# Reading an antibody interface with a four-helix bundle copper-binding protein

The starting design is an antibody Fv that sits across helices and adjoining loops of its target, a four-helix bundle copper-binding protein.

Target sequence: MRNEKLIHALGNCINHCNYCADACLDEENVKMMVKCIRTDRVCAEVCAALNQVLSTNYKDVQGLIDYCIKVCNACADECGKHDHKHCKDCAKACRECAEACKQYAA

Starting design: VH: QVQLVQSGAEVKKPGASVKVSCKASGYTFTDHVLEWVRQAPRQGLEWMGEIFPEVDKTRLNQKFKDRVTMTRDTSTSTVYMELSSLRSEDTAVYYCARDHFQDDEDYWGQGTLVTVSS VL: DIVMTQTPLSLSVTPGQPASISCRSSQSLKYEKGRQLLYWYLHKPGQPPQLLIYEASNRYSGVPDRFSGSGSGTDFTLKISRVEAEDVGVYYCMQQRSLPYTFGGGTKVEIK

This is the structural model for those sequences.
């Protein structure tokens, strides 16, 4: 598969972001989680868009990669503010995804 | 612009119930928790509870848990606070608020005076 | 419940002079990553409460820089470097660390 390592990192990030957003809704103090939920949902959508494009032969992808790095790092920053396991796991997945994006070579 | 517009003043007898509304506009209603805070005459502020409209999740001050109900209507972007078995000490101004913690912005309704007297 | 104790109960201040309000909590207000979940509000007659300081020390947008907050754990202070006529009202601290959220008893600030 073309771009297999990055596609797998994006998939893992998507899953963790979606799970983290859902788990945040179940927290007792949901108010403290609202920014995390929003950031998770945005990150999942951006990662999904890049994942799908990278599965094609389309080559002009660096702008979307750069934005994905920004969003993944913002999501990791926001999730990293919380001590819940789902937040810590999501922050780790987002950091790993951002690193995988940085190593993309056209 | 964000606005929180509350229902008008009410006069009730002891033992009755009151339902105060708070209509939100200027933002995506389901994205933010709304709080209810009251102040009795010559007394301080008291937090009553909150509701997250997206999932209809409430957290209530245990002092009021058997007497207070918070609900929402997403079709009208309105939250409601209902206080039952009213007592004279429930005479207060009731505020709804969208507080700063969620997105760096703090908004309050204009307040609703509820008077409980025989 | 976390008890919030404010002192003094009232202040009568000559315009242009400083004012200081203390807020003490019965439990630590420290949250994840060292954030202090302590808030200061000003409640003027006929208006809803106004946020002044969030998370102990951060000035809310539009609040004059003569207002400052400090403290951590259980001891917090609001300072007004030069009190003006528009600063009259009742000041409340509030904690959001644990349910139920609780306010201090208030400090009435007046001009003499």
């Amino acid at each position: 598969m073309r771009n297999e390592k990055l596609i797998h990192a994006l998939g893992n990030c998507i899953n963790h972001c979606n799970y983290c957003a859902d788990a945040c809704l179940d927290e007792e103090n949901v108010k403290m989680m609202v920014k995390c939920i929003r950031t998770d949902r945005v990150c999942a959508e951006v990662c999904a868009a890049l994942n799908q494009v990278l599965s094609t032969n389309y080559k002009d992808v660096q702008g979307l990669i750069d934005y994905c790095i920004k969003v993944c790092n913002a999501c990791a920053d926001e999730c990293g503010k919380h001590d819940h396991k789902h937040c810590k796991d999501c922050a780790k997945a987002c950091r790993e995804c951002a690193e995988a994006c940085k190593q993309y070579a056209a | 612009q964000v606005q929180l517009v509350q229902s008008g003043a009410e006069v009730k007898k002891p033992g009755a119930s009151v339902k105060v509304s708070c209509k939100a506009s200027g933002y995506t209603f389901t994205d933010h928790v709304l709080e209810w805070v009251r102040q009795a005459p010559r007394q301080g502020l008291e937090w009553m509870g909150e509701i997250f409209p997206e999932v209809d999740k409430t957290r209530l001050n245990q002092k009021f848990k058997d007497r207070v109900t918070m609900t929402r209507d997403t079709s009208t972007s309105t939250v409601y606070m209902e206080l039952s078995s009213l007592r004279s000490e429930d005479t207060a101004v009731y505020y709804c608020a969208r507080d700063h913690f969620q997105d760096d912005e703090d908004y309050w309704g204009q307040g609703t005076l509820v008077t409980v007297s025989s | 419940d976390i008890v919030m104790t404010q002192t003094p109960l009232s202040l009568s201040v000559t315009p242009g002079q400083p004012a200081s309000i203390s807020c003490r909590s019965s439990q630590s207000l420290k949250y994840e990553k060292g954030r202090q979940l302590l808030y200061w509000y000003l409640h003027k007659p006929g208006q809803p409460p106004q946020l002044l300081i969030y998370e102990a020390s951060n000035r809310y947008s539009g609040v004059p820089d003569r207002f400052s907050g400090s403290g951590s754990g259980t001891d917090f202070t609001l300072k007004i470097s030069r009190v003006e006529a528009e600063d009259v009202g009742v000041y409340y601290c509030m904690q959001q660390r644990s349910l139920p959220y609780t306010f201090g008893g208030g400090t009435k600030v007046e001009i003499k």

Binder residues are marked heavy or light, all others belong to the target, and numbering runs sequentially along each chain. Target K31 forms salt bridges with heavy E35, E50 and D99. Heavy CDR2 covers the hydrophobic L25, V30 and V34, while light CDR1 reaches M32 and the loop around D83. All structures and outcomes here are computed, not measured.

## The hydrophobic patch and the target's loops

Trial 1 makes heavy F52L and E54L. The phenylalanine rests on L25, V30 and V34, and the glutamate pairs with R41. Compared with the start, the pair produces tighter predicted binding and becomes the running best. Heavy L52 keeps V34, and heavy L54 grazes I37, R38 and R41. The R41 salt bridge appears dispensable.

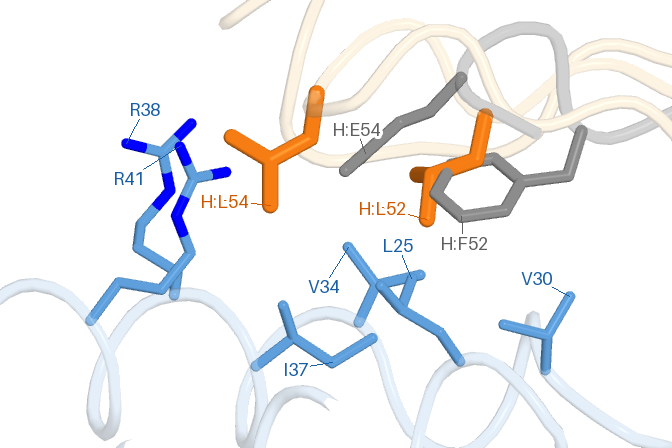
Heavy F52L and E54L (old side chains gray, new orange) beside target L25, V30, V34, I37, R38 and R41 (blue). Dashes in these pictures mark polar contacts in a single prediction; the discussion ignores those that don't recur across predictions.

Trial 2 pairs heavy L54E, beside R41, with light E32G, where the glutamate contacts H82 and D83. The result is likely a poorer binder than the running best. The R41 salt bridge returns, but glycine only brushes D83, so lost loop contacts may be the cost.

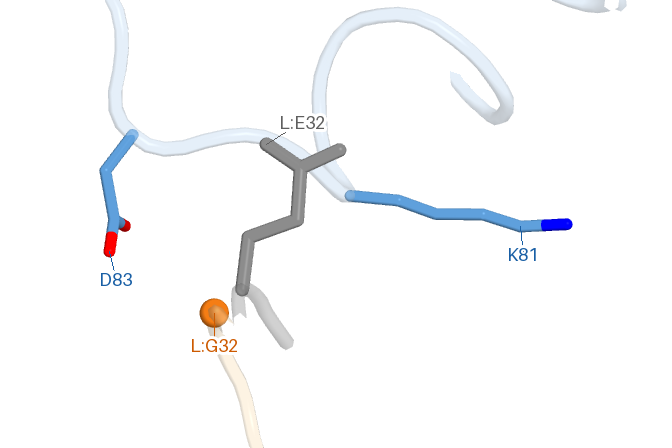
Light E32G near target K81 and D83, with the old binder laid onto the new pose.

Trial 3 combines heavy L54I and V55D with light Y31L and S98G. Heavy V55 lies on L25, light Y31 contacts N29, M32 and H84, and the other two only skim the target. The predicted verdict is a large loss. No reliable pose emerges, so contacts cannot explain it.

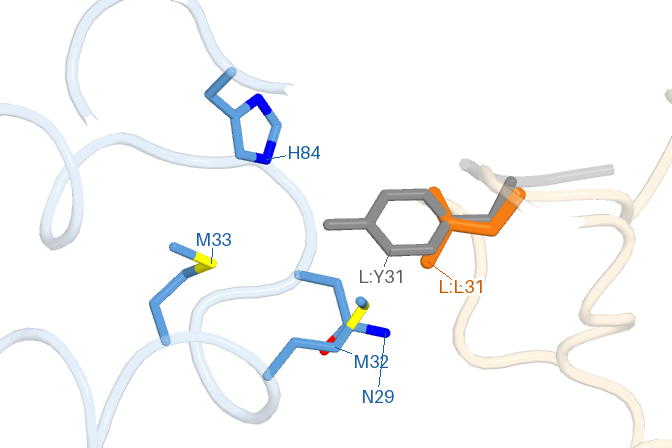
Light Y31L with target N29, M32, M33 and H84.

Trial 4 makes heavy T28R, where there is no stable contact, and light Q96W, where glutamine hydrogen-bonds to N29 and K31. The modelled variant looks neither better nor worse than the running best and is not kept. Tryptophan packs against K31 while light Y101 gains a hydrogen bond to it, perhaps compensating. The arginine sits near the like-charged R38.

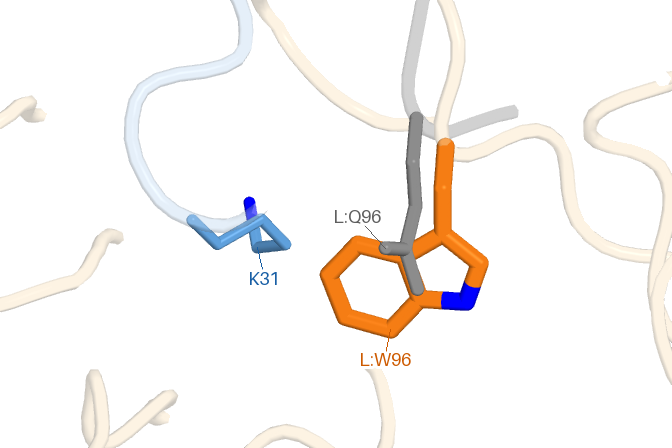
Light Q96W with target K31.

## Around K31 and M32

Trial 5 makes heavy K57L and Q102L with light Y31E. The lysine pairs with D26, the glutamine grazes K31, V34 and K35, and the tyrosine contacts N29, M32 and H84. Together these produce looser predicted binding. The leucines find V30 and M32, but light E31 has no lasting contact, which may outweigh that packing.

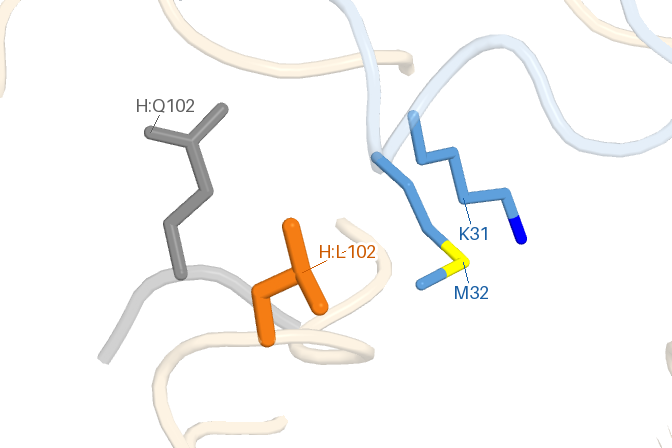
Heavy Q102L near target K31 and M32, with the old binder laid onto the new pose.

Trial 6 makes heavy V33A, K57L and F101V. The valine touches K31, the lysine D26, and the phenylalanine K31 and M32. This is likely a better binder, and it becomes the running best. Heavy A33 and V101 keep those partners, heavy L57 meets V30, and heavy L52 gains V30 and K31. Smaller side chains plausibly let the surfaces settle together.

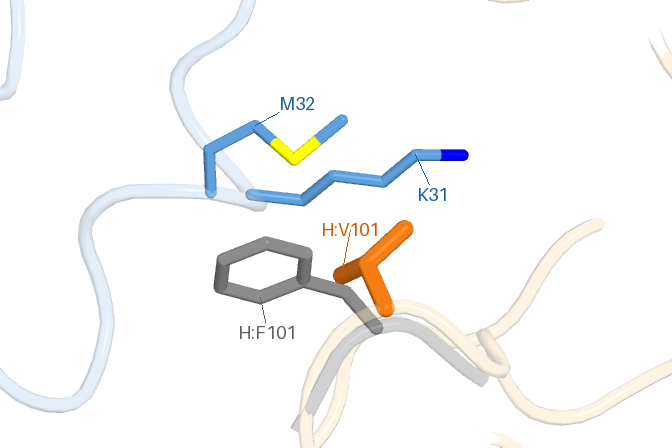
Heavy F101V with target K31 and M32.

Trial 7 joins heavy E35Q, L57Y and Q102L to light Y31E. The old heavy residues contact K31's charge, V30 and K31's backbone respectively, and light Y31 contacts N29, M32 and H84. The computed verdict is a large loss, without a dependable pose. Neutralizing a partner of K31 may contribute.

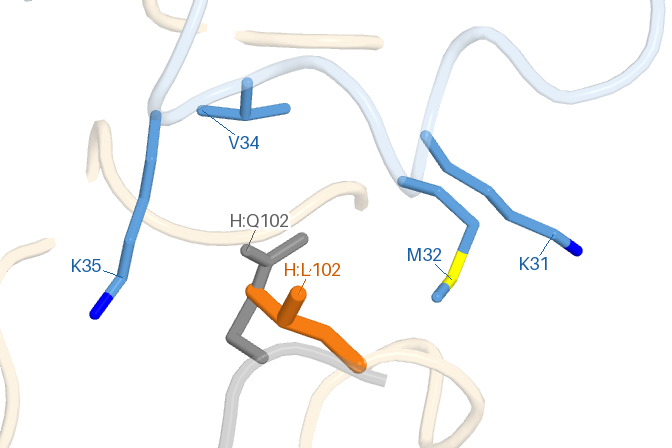
Heavy Q102L with target K31, M32, V34 and K35.

Trial 8 makes light Y31N, removing that same tyrosine, and light S98Y, where serine skims E28. The modelled variant looks like a far worse binder. Neither new residue holds a contact, and heavy R59 loses backbone hydrogen bonds. A ring at light 98 apparently cannot stand in for the one on N29 and M32.

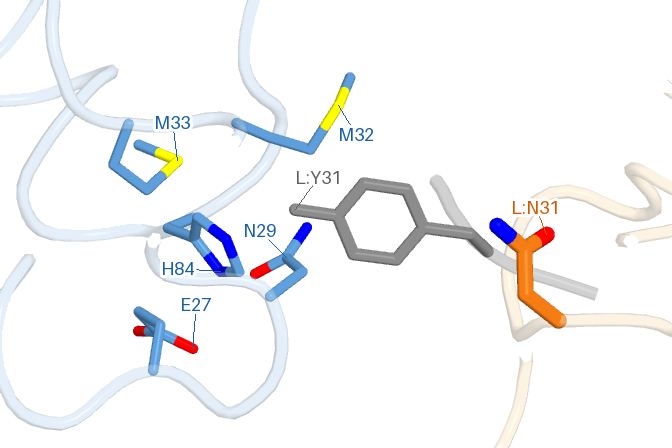
Light Y31N with target E27, N29, M32, M33 and H84.

Trial 9 makes heavy L52F and V55M, over the hydrophobic patch, with light Y31F and R97N, whose old residues hydrogen-bond to H84 and N29 respectively. The set produces much looser predicted binding. Both phenylalanines preserve packing and methionine adds I37, but those hydrogen bonds vanish, as does the one from light Q96 to N29. These polar losses may be responsible.

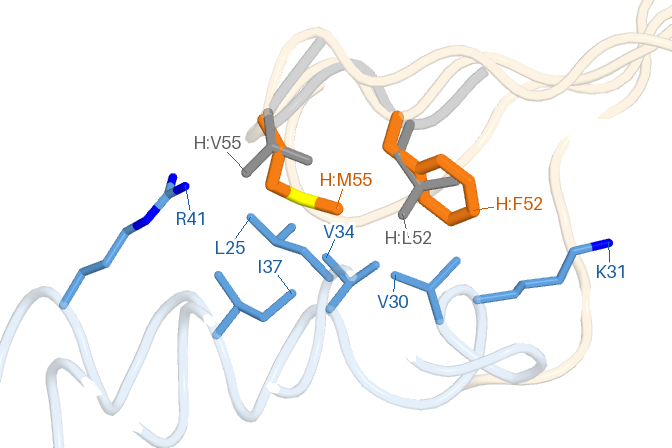
Heavy L52F and V55M with target L25, V30, K31, V34, I37 and R41.

## The periphery

Trial 10 makes heavy D56G, T58V and D106E with light K30V, all at positions without stable target contact. The result is likely a better binder and becomes the running best. The new residues also stay clear, but heavy D99 and D104 gain salt bridges to K31 and K35 respectively, while heavy E50 loses its own. An indirect effect on loop shape is possible.

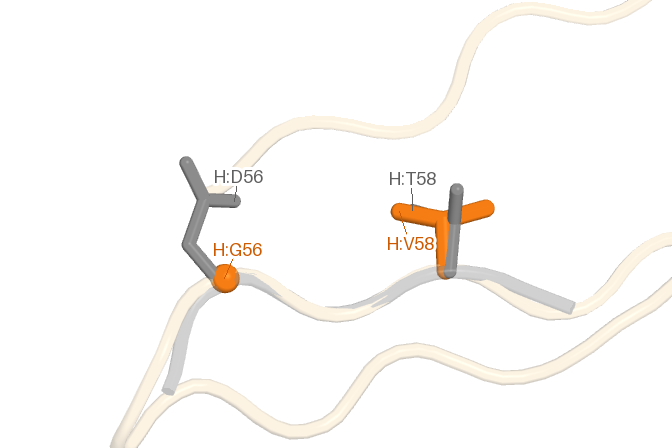
Heavy D56G and T58V, with no target residue close enough to draw.

Trial 11 makes light Y60A alone, removing a tyrosine that does not engage the target. The predicted verdict is a gain, and the replacement is carried forward. Alanine makes no lasting contact either. Heavy L52 and Q102 gain packing while the two new salt bridges disappear, so the contacts offer no clear explanation.

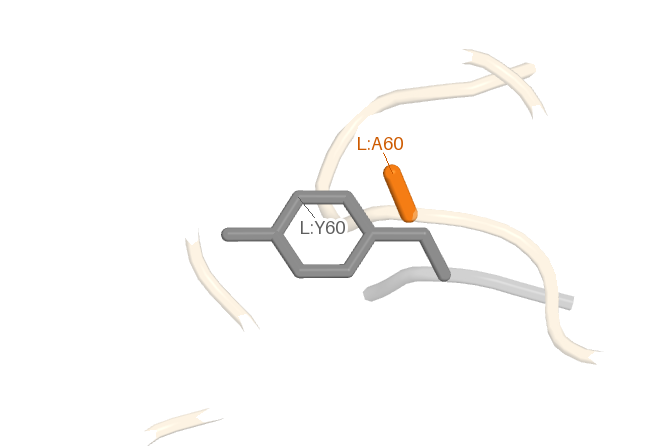
Light Y60A, with no target residue close enough to draw.

## From L25 across to the D83 loop

Trial 12 makes heavy V55W, where valine rests on L25, and light Y31V, where tyrosine covers N29 and M32. The modelled variant looks far worse than the running best. Tryptophan adds V34 and I37, but heavy L52 and L54 lose those partners, and light V31 disengages. Crowding, the missing tyrosine or both could explain it.

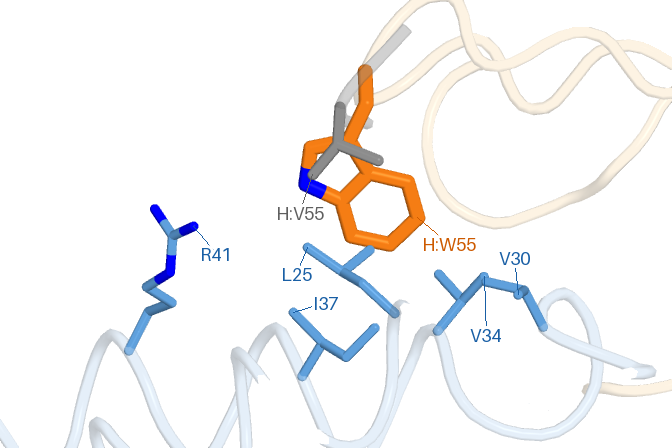
Heavy V55W with target L25, V30, V34, I37 and R41.

Trial 13 makes heavy A33I, against K31, and light K33N, where lysine touches H82 and forms a salt bridge with D83. The pair produces much looser predicted binding. Asparagine hydrogen-bonds to K81 and D83 but cannot pair charges. Isoleucine keeps K31 while heavy L52 loses V30 and K31, suggesting that bulk may also interfere.

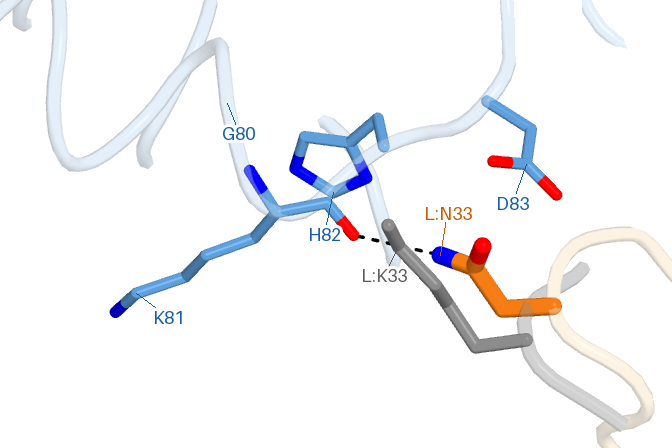
Light K33N with target G80, K81, H82 and D83.

Trial 14 makes light Q96M and S98N. The glutamine hydrogen-bonds to N29 and K31, and the serine grazes E28. This is likely a poorer binder. Asparagine gains a hydrogen bond to E28, but methionine, unlike the earlier tryptophan, loses touch with K31, a plausible cost.

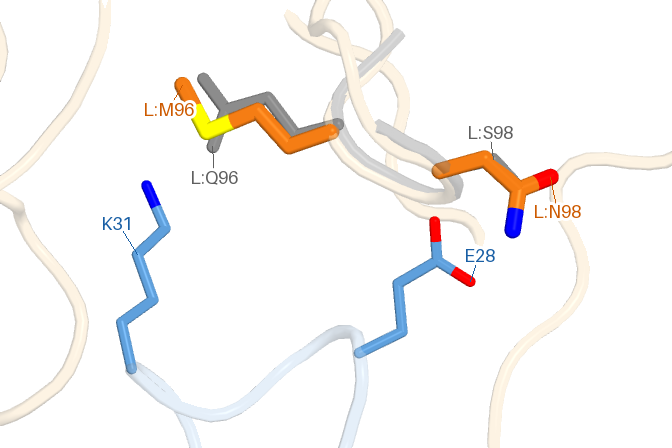
Light Q96M and S98N with target E28 and K31.

Trial 15 combines heavy L54P and D104L with light K33N and R35K. The leucine lies on I37 and R38, the aspartate has no stable partner, the lysine pairs with D83, and the arginine brushes M32. The computed verdict is a large loss. The D83 salt bridge is gone again, and proline shifts toward V34 as its neighbours lose packing. Either could matter.

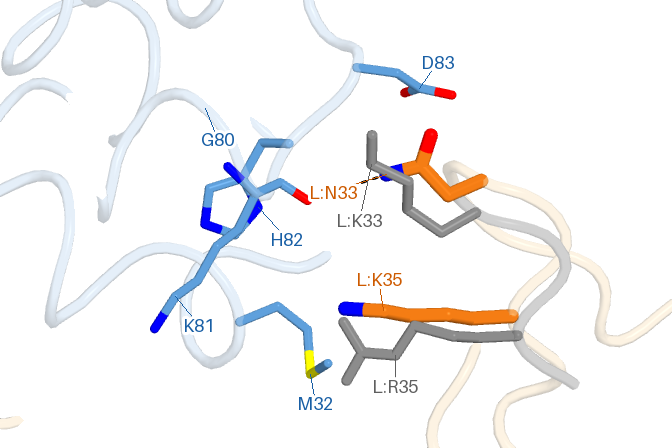
Light K33N and R35K with target M32, G80, K81, H82 and D83.

## The stretch from E28 to M32

Trial 16 makes heavy V101F alone, where valine sits against K31 and M32. The modelled variant looks like a worse binder than the running best. Phenylalanine touches the same pair, but heavy V55 loses L25 and light R97 loses a hydrogen bond to N29. The larger ring probably disturbs the fit elsewhere.

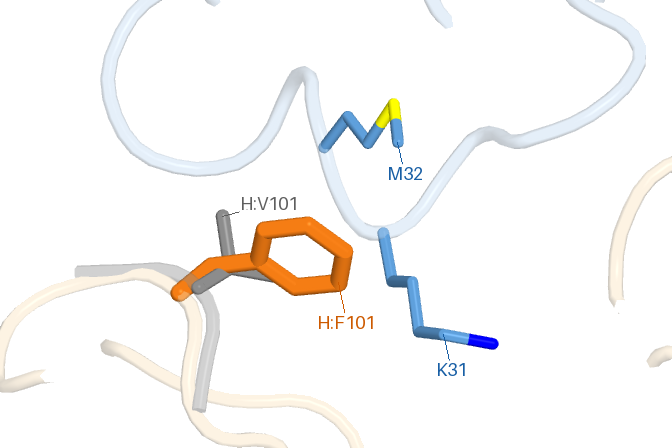
Heavy V101F with target K31 and M32.

Trial 17 makes heavy V55S with light R97G and Y101R, replacing residues that contact L25, N29 and K31 respectively. The predicted verdict is a large loss. Serine and glycine hardly reach those partners. Arginine hydrogen-bonds to E28 and N29 but brings positive charge beside K31, so repulsion may compound the lost contacts.

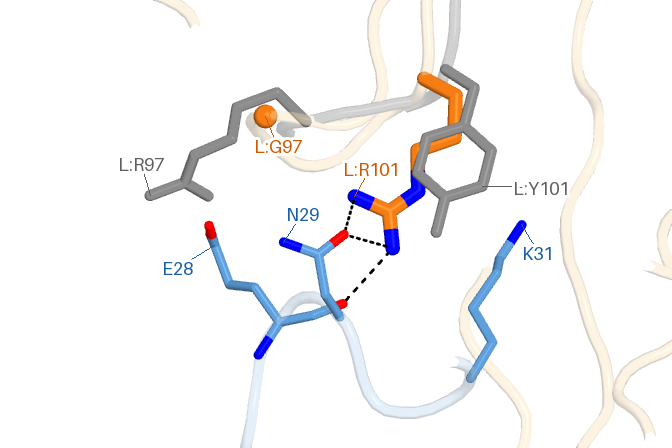
Light Y101R and R97G with target E28, N29 and K31.

Trial 18 makes heavy D104G, where aspartate has no lasting contact, and light R35K, where arginine skims M32. The result is likely a poorer binder. Neither new residue engages the target, and light L37 comes off M32, suggesting an indirect effect.

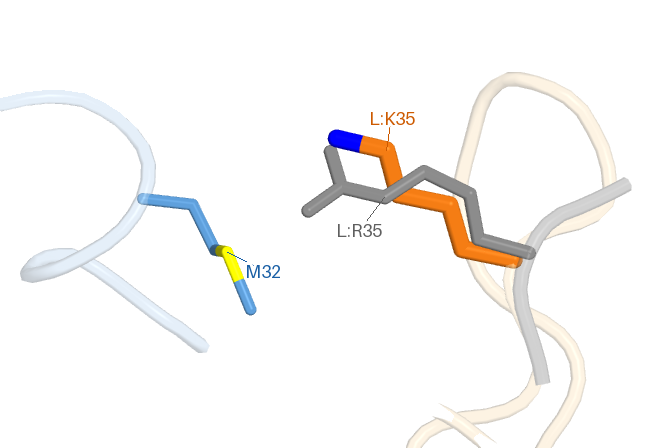
Light R35K with target M32.

## The whole interface

The overall best is the design from trial 11, predicted to bind far better than the start. It carries heavy V33A, F52L, E54L, D56G, K57L, T58V, F101V and D106E, with light K30V and Y60A.

Final design: VH: QVQLVQSGAEVKKPGASVKVSCKASGYTFTDHALEWVRQAPRQGLEWMGEILPLVGLVRLNQKFKDRVTMTRDTSTSTVYMELSSLRSEDTAVYYCARDHVQDDEEYWGQGTLVTVSS VL: DIVMTQTPLSLSVTPGQPASISCRSSQSLVYEKGRQLLYWYLHKPGQPPQLLIYEASNRASGVPDRFSGSGSGTDFTLKISRVEAEDVGVYYCMQQRSLPYTFGGGTKVEIK

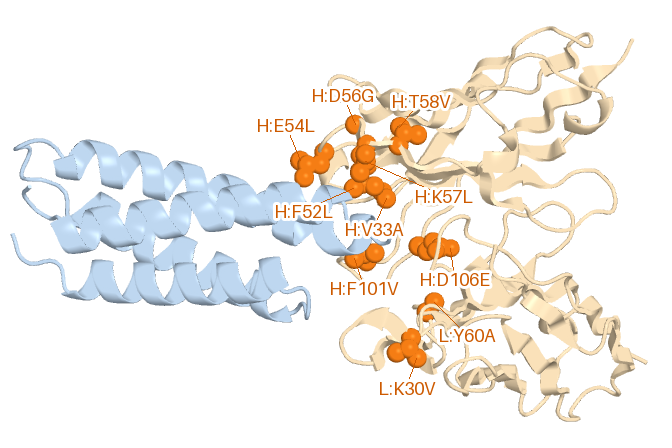
The final complex, with the target pale blue, the binder pale orange and side chains that differ from the start as orange spheres.

The predictions favor surrounding target K31 with an acidic partner at heavy E35, compact side chains at heavy A33 and V101, and contacts from light Q96 and Y101. Of these, only valine over phenylalanine at heavy 101 is tested alone. Over L25, V30, V34 and I37, they favor moderate aliphatic side chains: leucine at heavy 52, 54 and 57, and valine at heavy 55.

Along the loops, they favor light Y31 against N29 and M32, hydrogen bonds from heavy R59 and light R97, and a positive light K33 opposite D83. Every variant that replaces light Y31, K33 or R97, or heavy V55, fares worse, although always alongside other replacements. The predictions argue against shedding these contacts, enlarging heavy 33 or 101, or making the surroundings of K31 more positive.